User: The target is an RNA-binding S4 domain-containing protein from Actinomycetaceae, possibly just one domain of it.

Target sequence: MDLPEIEVSLPIKLGQFVKLASLAESGAQARELIQDGCIKVNGEEETRRGYQLSAGDVVELDVPGTRLAVRVAAL

Starting nanobody, numbered sequentially along the chain: EVQLVESGGGLVQPGGSLRLSCAASGGKKIFGYMGWFRQAPGKEREFVAAIQYFGPRRAYADSVKGRFTISADNSKNTAYLQMNSLKPEDTAVYYCAKKNIDSGYDWGQGTLVTVSS

The predicted pose of the binder on its target:
């Protein structure tokens, strides 16, 4: 319940959101994190950069040593 | 399919230093996540340190913070683990690993680090 929320215009693709939420520093990093299964949406690894997020979705960077989570919110 | 090769292990006295290398070849030149893990005899493999390529983020197990430093040379697809102030409890086989999908990893064969008087 107390996850940070990031307000965005929807629809937004996972690759765009990961950069906007600072889970990645660049598009290249976002691509590699997503393709390698480091990003989860609602608890499940998501490997498609084009996955469309909905309000309420929880996006995580979840790897050994680093776990960051944010919630998608509509503007 | 990536191949990972560790090097730099050996015998060192307590308080000493070693630098481990993990060279990646045979696949893509860029990874999202590469980490170091270690396994002492009779114990489970444990996380040591990790680096996320193309960014500043580094992570360390509490037991090694302040003593170990992870770095990478992206042009050579090589990660490094600088280990300072080594203790007998750091004795283990050290593995590097690249994160894959479905909670999987590509593992190296490991390099033995022995810290002993």

What is the site like?

Reply: The target offers a helical face with Q29, E32, L33 and D36, strand residues L61 and V63, and loops carrying S22 to S26, C38, E45, P64 and G65. It mixes acidic side chains with nonpolar patches. All structures and binding outcomes here are computational estimates, and none has been measured. Each variant is compared with the best design so far, the incumbent.

User: Rate Y53H/R57K as a modification to the binder.

Reply: Very harmful, most likely. In the binder's CDR2, Y53 hydrogen-bonds through its backbone to target Q29, while R57 bonds to the backbone of target S22 and L23. Lysine may bridge those less well than arginine's broad guanidinium, but the variant has no reliable modelled pose to check.

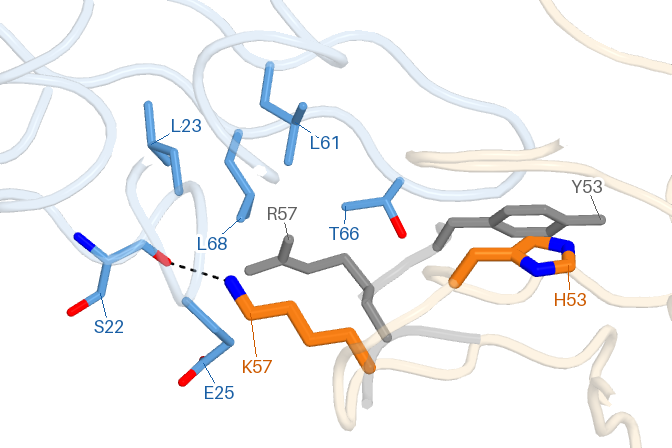
Y53H/R57K near target S22, L23 and L61, with old side chains gray, new ones orange and target residues blue. These views use one predicted model apiece and draw its polar contacts as dashes; the text goes by what most predictions agree on, which may be fewer bonds.

User: Suppose R57F/N100Y were introduced. What would happen to binding?

Reply: It would probably weaken sharply, with no dependable placement predicted. Phenylalanine cannot donate the hydrogen bonds of binder R57. N100, in CDR3, only grazes target D36, and its share of the loss is unknown.

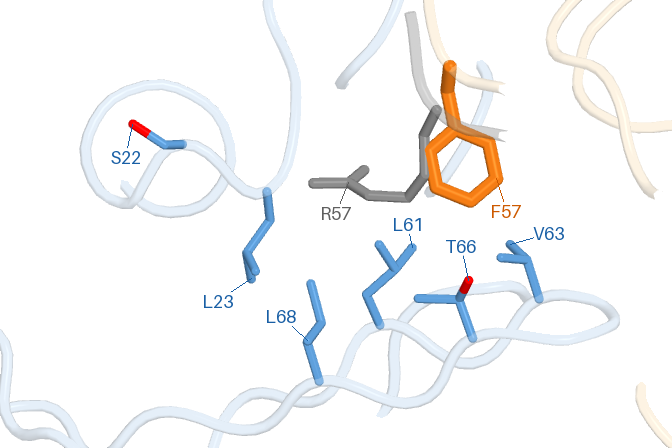
R57F beside target S22, L23 and L61.

User: Does Y33W/R57F bind more tightly than the incumbent?

Reply: No, far less tightly in the prediction, and its position is uncertain. Binder Y33, in CDR1, rests against target V63 and P64 and bonds to the P64 backbone. Tryptophan may crowd that spot, although the missing arginine could suffice as an explanation.

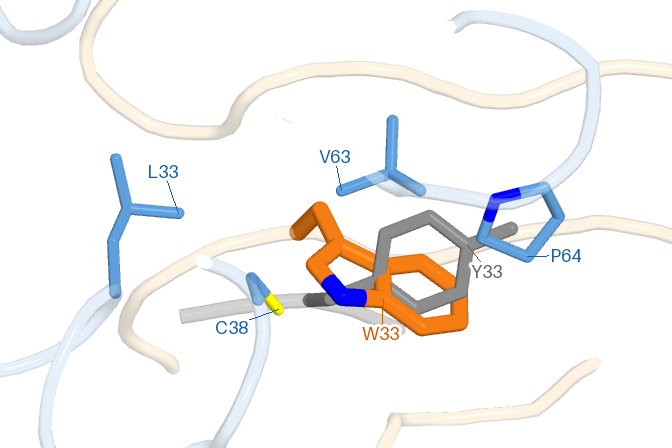
Y33W beside target C38, V63 and P64.

User: Does G32F/G55H give better affinity?

Reply: No, much poorer predicted affinity. Binder G32 makes a backbone hydrogen bond to target D36, and G55 skims E25 and Q29. Glycine permits tight turns, so large rings could distort either loop, though no trustworthy pose shows this.

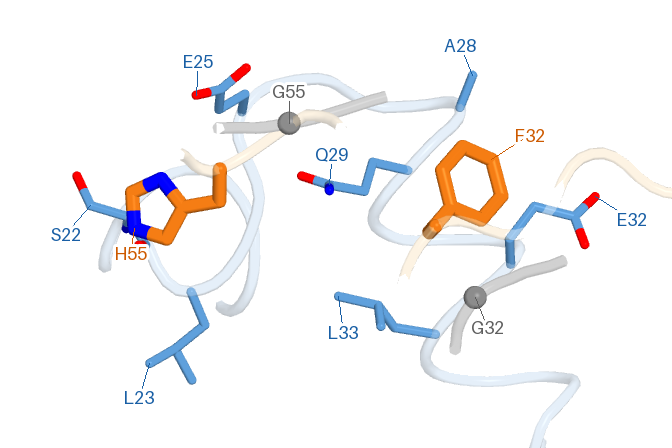
G32F/G55H near target E25, Q29, E32 and L33.

User: Identify the impact of Y33I/N100H on binding strength.

Reply: Predicted strength falls steeply. Isoleucine removes the binder's aromatic ring beside target V63 and P64, while histidine alters a marginal contact with D36. The complex is too uncertain to blame either.

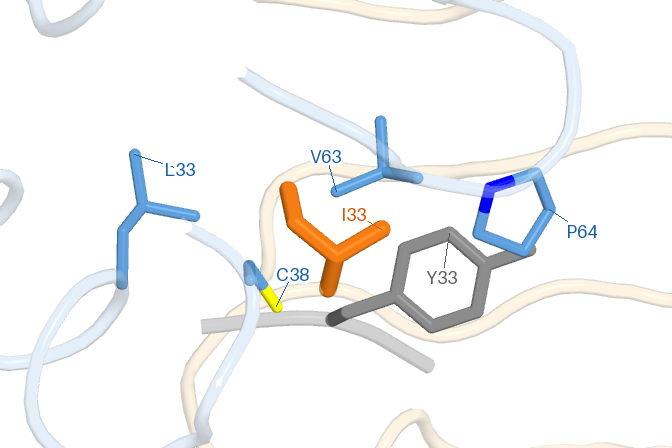
Y33I near target C38, V63 and P64.

User: How would you rate A59T/I101D?

Reply: Strongly harmful, most likely, with no settled pose. Binder A59 fits against target G65, where threonine adds bulk. I101 lies near target D36 and E45, which could repel an aspartate.

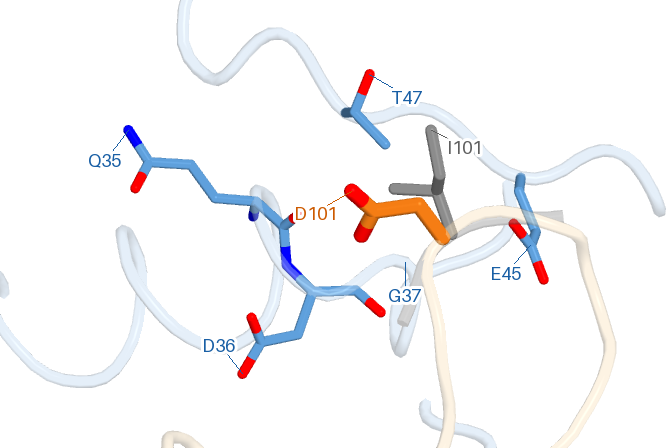
I101D near target D36, G37 and E45.

User: Suppose the binder carried F31Q/G55R. What then?

Reply: Binding would probably be much weaker. Binder F31 brushes target E32 and D36, and G55 lies near E25. Arginine might seem suited to that acid, but no credible pose emerges, and these light contacts do not explain the loss.

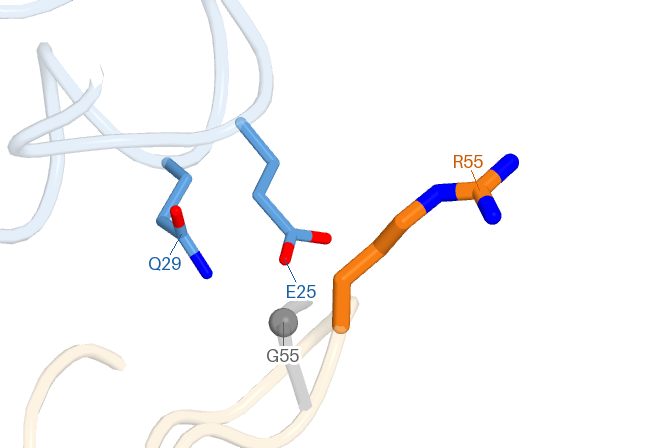
G55R beside target E25 and Q29.

User: Does K28Q/F31M/Y33R/F54V bind more tightly?

Reply: No, it is predicted to bind far less tightly and cannot be placed reliably. The binder loses a positive charge near target E32, puts one beside nonpolar V63, and gives up the F54 ring against Q29. These effects cannot be separated from that of F31M.

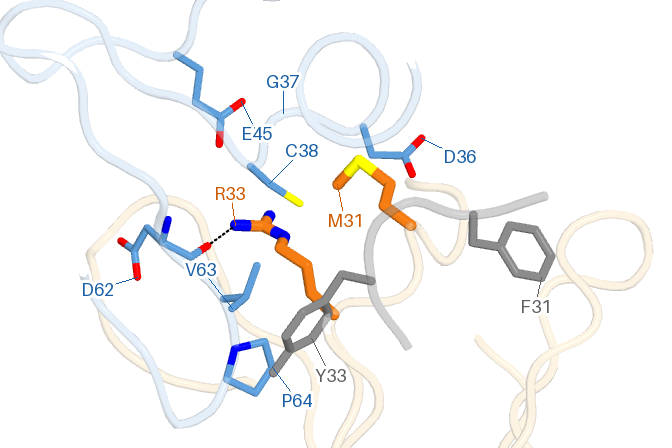
Y33R and F31M near target D36, C38, V63 and P64.

User: Does I30N/F54N/I101L/Y105W improve affinity?

Reply: No, expected affinity is far poorer. Binder I30, F54 and Y105 lean on target E32, Q29 and P64 respectively, and I101 sits loosely by D36. All are reshaped at once, and without a convincing pose the cause stays open.

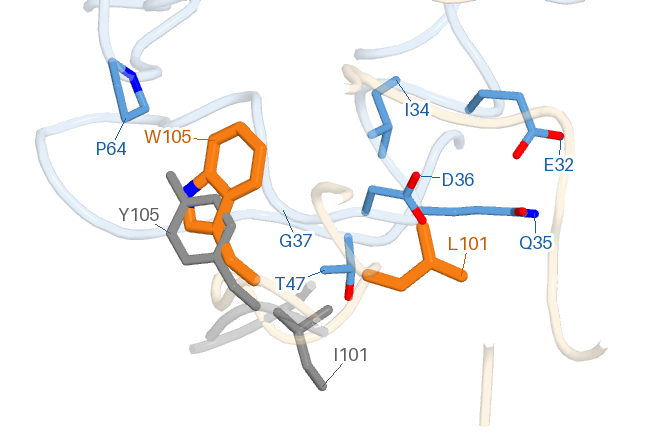
I101L and Y105W, laid onto the earlier design's pose, near target D36, G37 and P64.

User: What is the impact of Q52I/I101A?

Reply: Predicted binding strength increases greatly, and this becomes the incumbent. Binder Q52 hardly engages the target, whereas I52 nestles against Q29, L33 and L61, a largely nonpolar patch that plausibly prefers a hydrocarbon side chain. A101 makes a backbone-to-backbone hydrogen bond with target D36, perhaps because a smaller residue lets CDR3 approach, and binder K99 also bonds to the D36 backbone. The gain belongs to the pair, and comes despite binder I30 and G32 losing their contacts with E32 and D36.

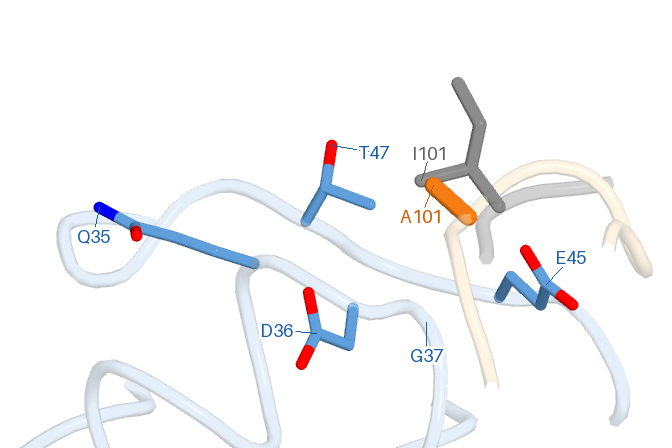
I101A beside target Q35, D36 and G37.

User: Rate Y33R/I52T/K98R/S103L against that incumbent.

Reply: Very harmful, most likely. Threonine offers the target's L33 and L61 less nonpolar surface, and arginine again sits by V63. Binder K98's salt bridge to D36 and S103's side-chain bond to E45 are also put at risk. The prediction leaves the new contacts unresolved.

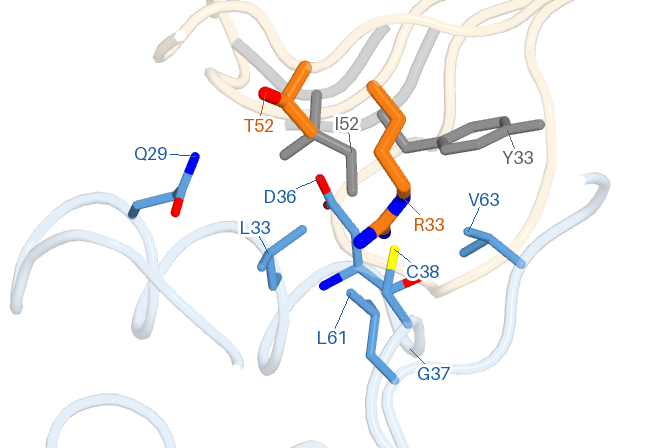
Y33R and I52T, laid onto the earlier design's pose, near target L33, L61 and V63.

User: What would F31H/A50F/I52N/K99R do to binding?

Reply: It would probably weaken greatly, with no secure pose. Polar asparagine seems ill suited to the target's L33 and L61, and F50 adds bulk near P64. Arginine keeps the charge of binder K99 but may fit differently against C38 and E45. No single mutation can be held responsible.

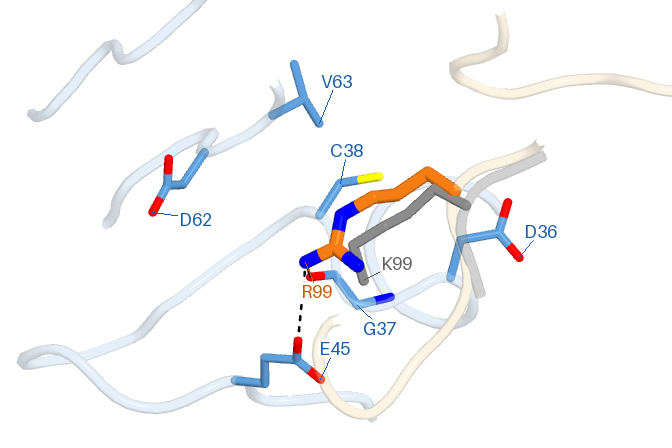
K99R near target D36, C38 and E45.

User: Does Y33L/G55Y bind more tightly than the incumbent?

Reply: No, far less tightly by prediction. Leucine changes the binder's fit against target V63, and tyrosine replaces the CDR2 glycine near E25. As with the other replacements of G55, no reliable pose results, which suggests that the loop needs glycine without isolating it.

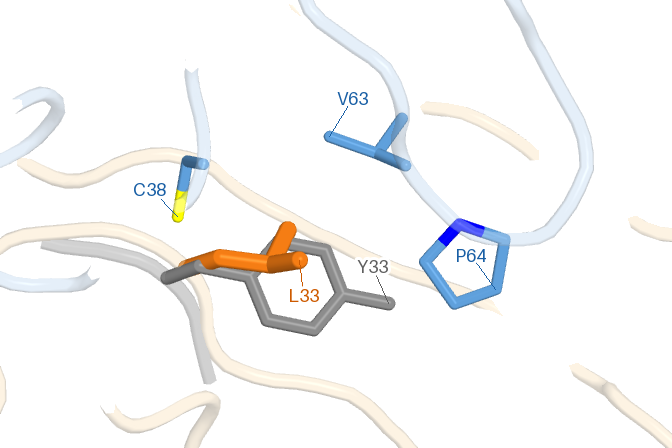
Y33L beside target C38, V63 and P64.

User: Does M34L/P56D give better affinity?

Reply: Yes, better predicted affinity, so both mutations are carried forward. Binder residue 34 has no steady target contact either way. P56 rests on target E25, whereas D56 bonds to it through the backbone, despite their like charges. Binder F54 and R57 gain backbone bonds to S26 and E25 respectively, although R57 leaves L61. Removing proline frees a backbone NH and may let CDR2 settle against this loop.

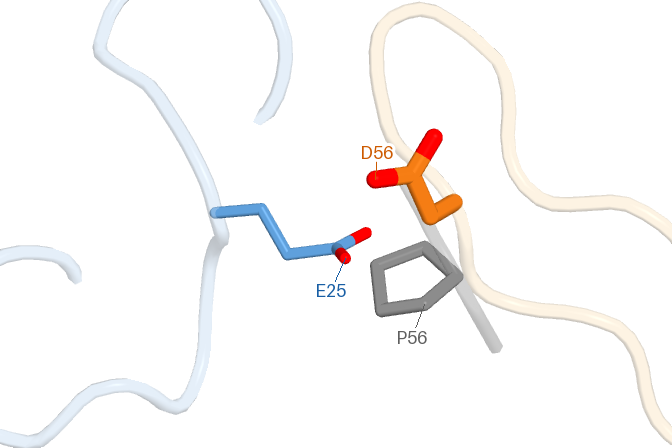
P56D beside target E25.

User: Identify the impact of F31S/Y33V/F54G/D56S.

Reply: Predicted binding strength increases, making this the incumbent. Binder S56 keeps the backbone bond to target E25, adds a side-chain bond and removes the charge repulsion. V33 trades tyrosine's hold on P64 for nonpolar contact with C38, while still touching V63. S31 and G54 largely give up the phenylalanines' contacts with the target helix, G54 loses the bond to S26, and K99 loses its bond to the D36 backbone. Serine 56 is an appealing explanation but is not isolated. Evidently the binder can do without these aromatic rings in this combination.

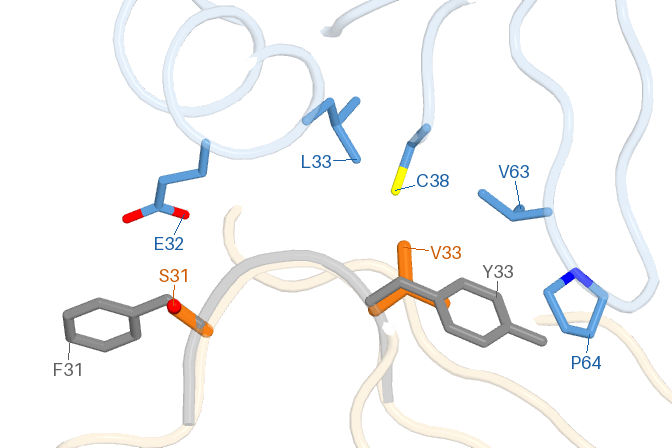
Y33V and F31S near target E32, C38 and V63.

User: Rate S103K/Y105R as a modification.

Reply: Harmful, most likely. Binder K103 keeps the backbone bond to target E45 but loses serine's side-chain bond and forms no salt bridge. R105 scarcely reaches target P64, and framework F37 loses contact with it too. K99 regains its D36 bond, but weaker aromatic cover of the proline may outweigh that.

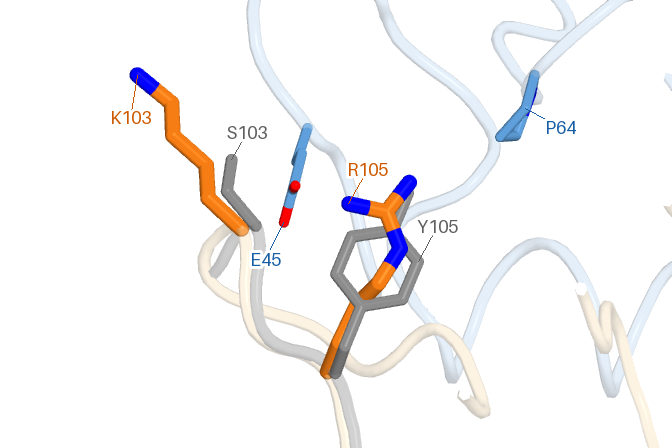
S103K/Y105R beside target E45 and P64.

User: Suppose A59V/S103P were introduced. What would happen?

Reply: Binding would probably weaken a great deal. Binder V59 touches target T66 as well as G65, and A101 gains contact with D36. However, P103 has neither a backbone NH nor a hydroxyl and loses serine's bonds to E45, while neighbouring D102 loses its backbone bond too. Detaching this stretch of CDR3 is a plausible cause, though valine may contribute.

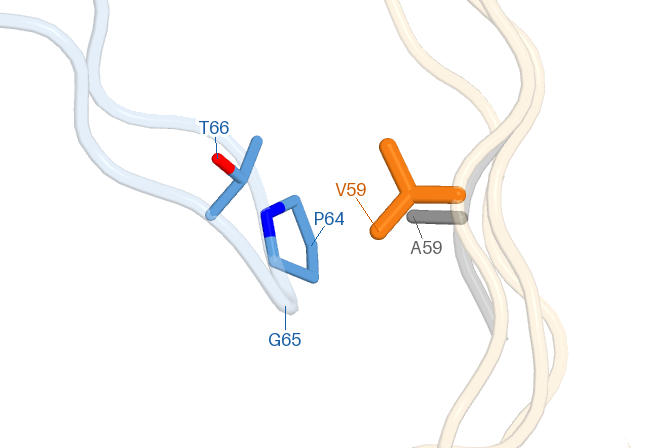
A59V near target P64, G65 and T66.

User: Does S31G/A101P/D102S/S103N bind more tightly?

Reply: No, about as tightly in the prediction, so the incumbent stays. Binder P101 rests on target D36 instead of hydrogen-bonding to it, N103 hardly touches E45, and K99 loses its salt bridge. In return, S102 keeps the backbone bond to E45 without aspartate's repulsion, and G32, next to the barely engaged G31, gains a backbone bond to E32. Gains and losses may cancel.

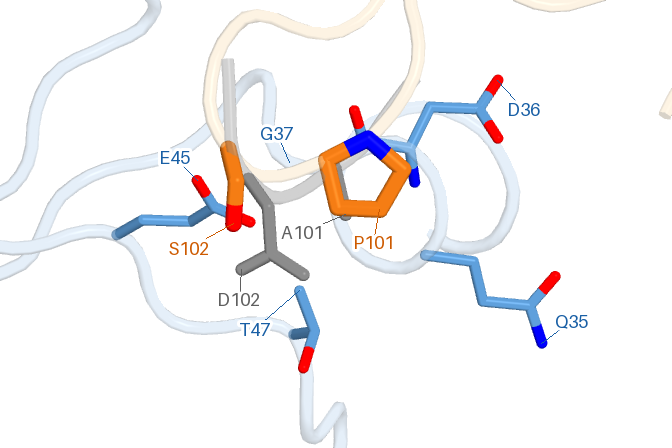
A101P and D102S near target D36, G37 and E45.

User: Which design is best overall?

Reply: The one carrying F31S/Y33V/M34L/Q52I/F54G/P56S/I101A relative to the start. It is predicted to bind far better than the starting nanobody, with a confidently modelled interface.

Final sequence: EVQLVESGGGLVQPGGSLRLSCAASGGKKISGVLGWFRQAPGKEREFVAAIIYGGSRRAYADSVKGRFTISADNSKNTAYLQMNSLKPEDTAVYYCAKKNADSGYDWGQGTLVTVSS

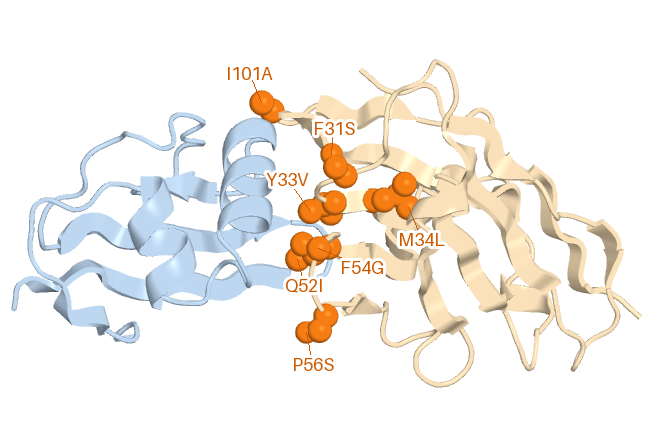
The final complex, with the target pale blue, the binder pale orange and side chains that differ from the start as orange spheres.

User: What does this target want from a binder?

Reply: The predictions favor nonpolar contact combined with hydrogen bonds involving the backbone, though every variant changes several positions, so individual preferences are inferences. Binder I52 suits target Q29 and L33, compact V33 suits C38 and V63, and aromatic F37, F47 and Y105 cover P64, with small A59 against G65.

In CDR2, the favored arrangement has a small neutral hydrogen-bond donor at 56 for target E25, arginine at 57 for the S22 and L23 backbone, and the backbone of 53 bonded to Q29. In CDR3, K98 and K99 pair with target D36 and E45, a small residue at 101 sits against D36, and the backbone at 102 and 103 holds E45. Some of these CDR3 bonds can be traded for others.

The predictions argue against polar residues at 52, replacing R57, bulky side chains at the glycines 32 and 55, proline at 103, and stripping aromatic cover from P64. Adding positive charge simply because the site is acidic brings no predicted gain in these variants.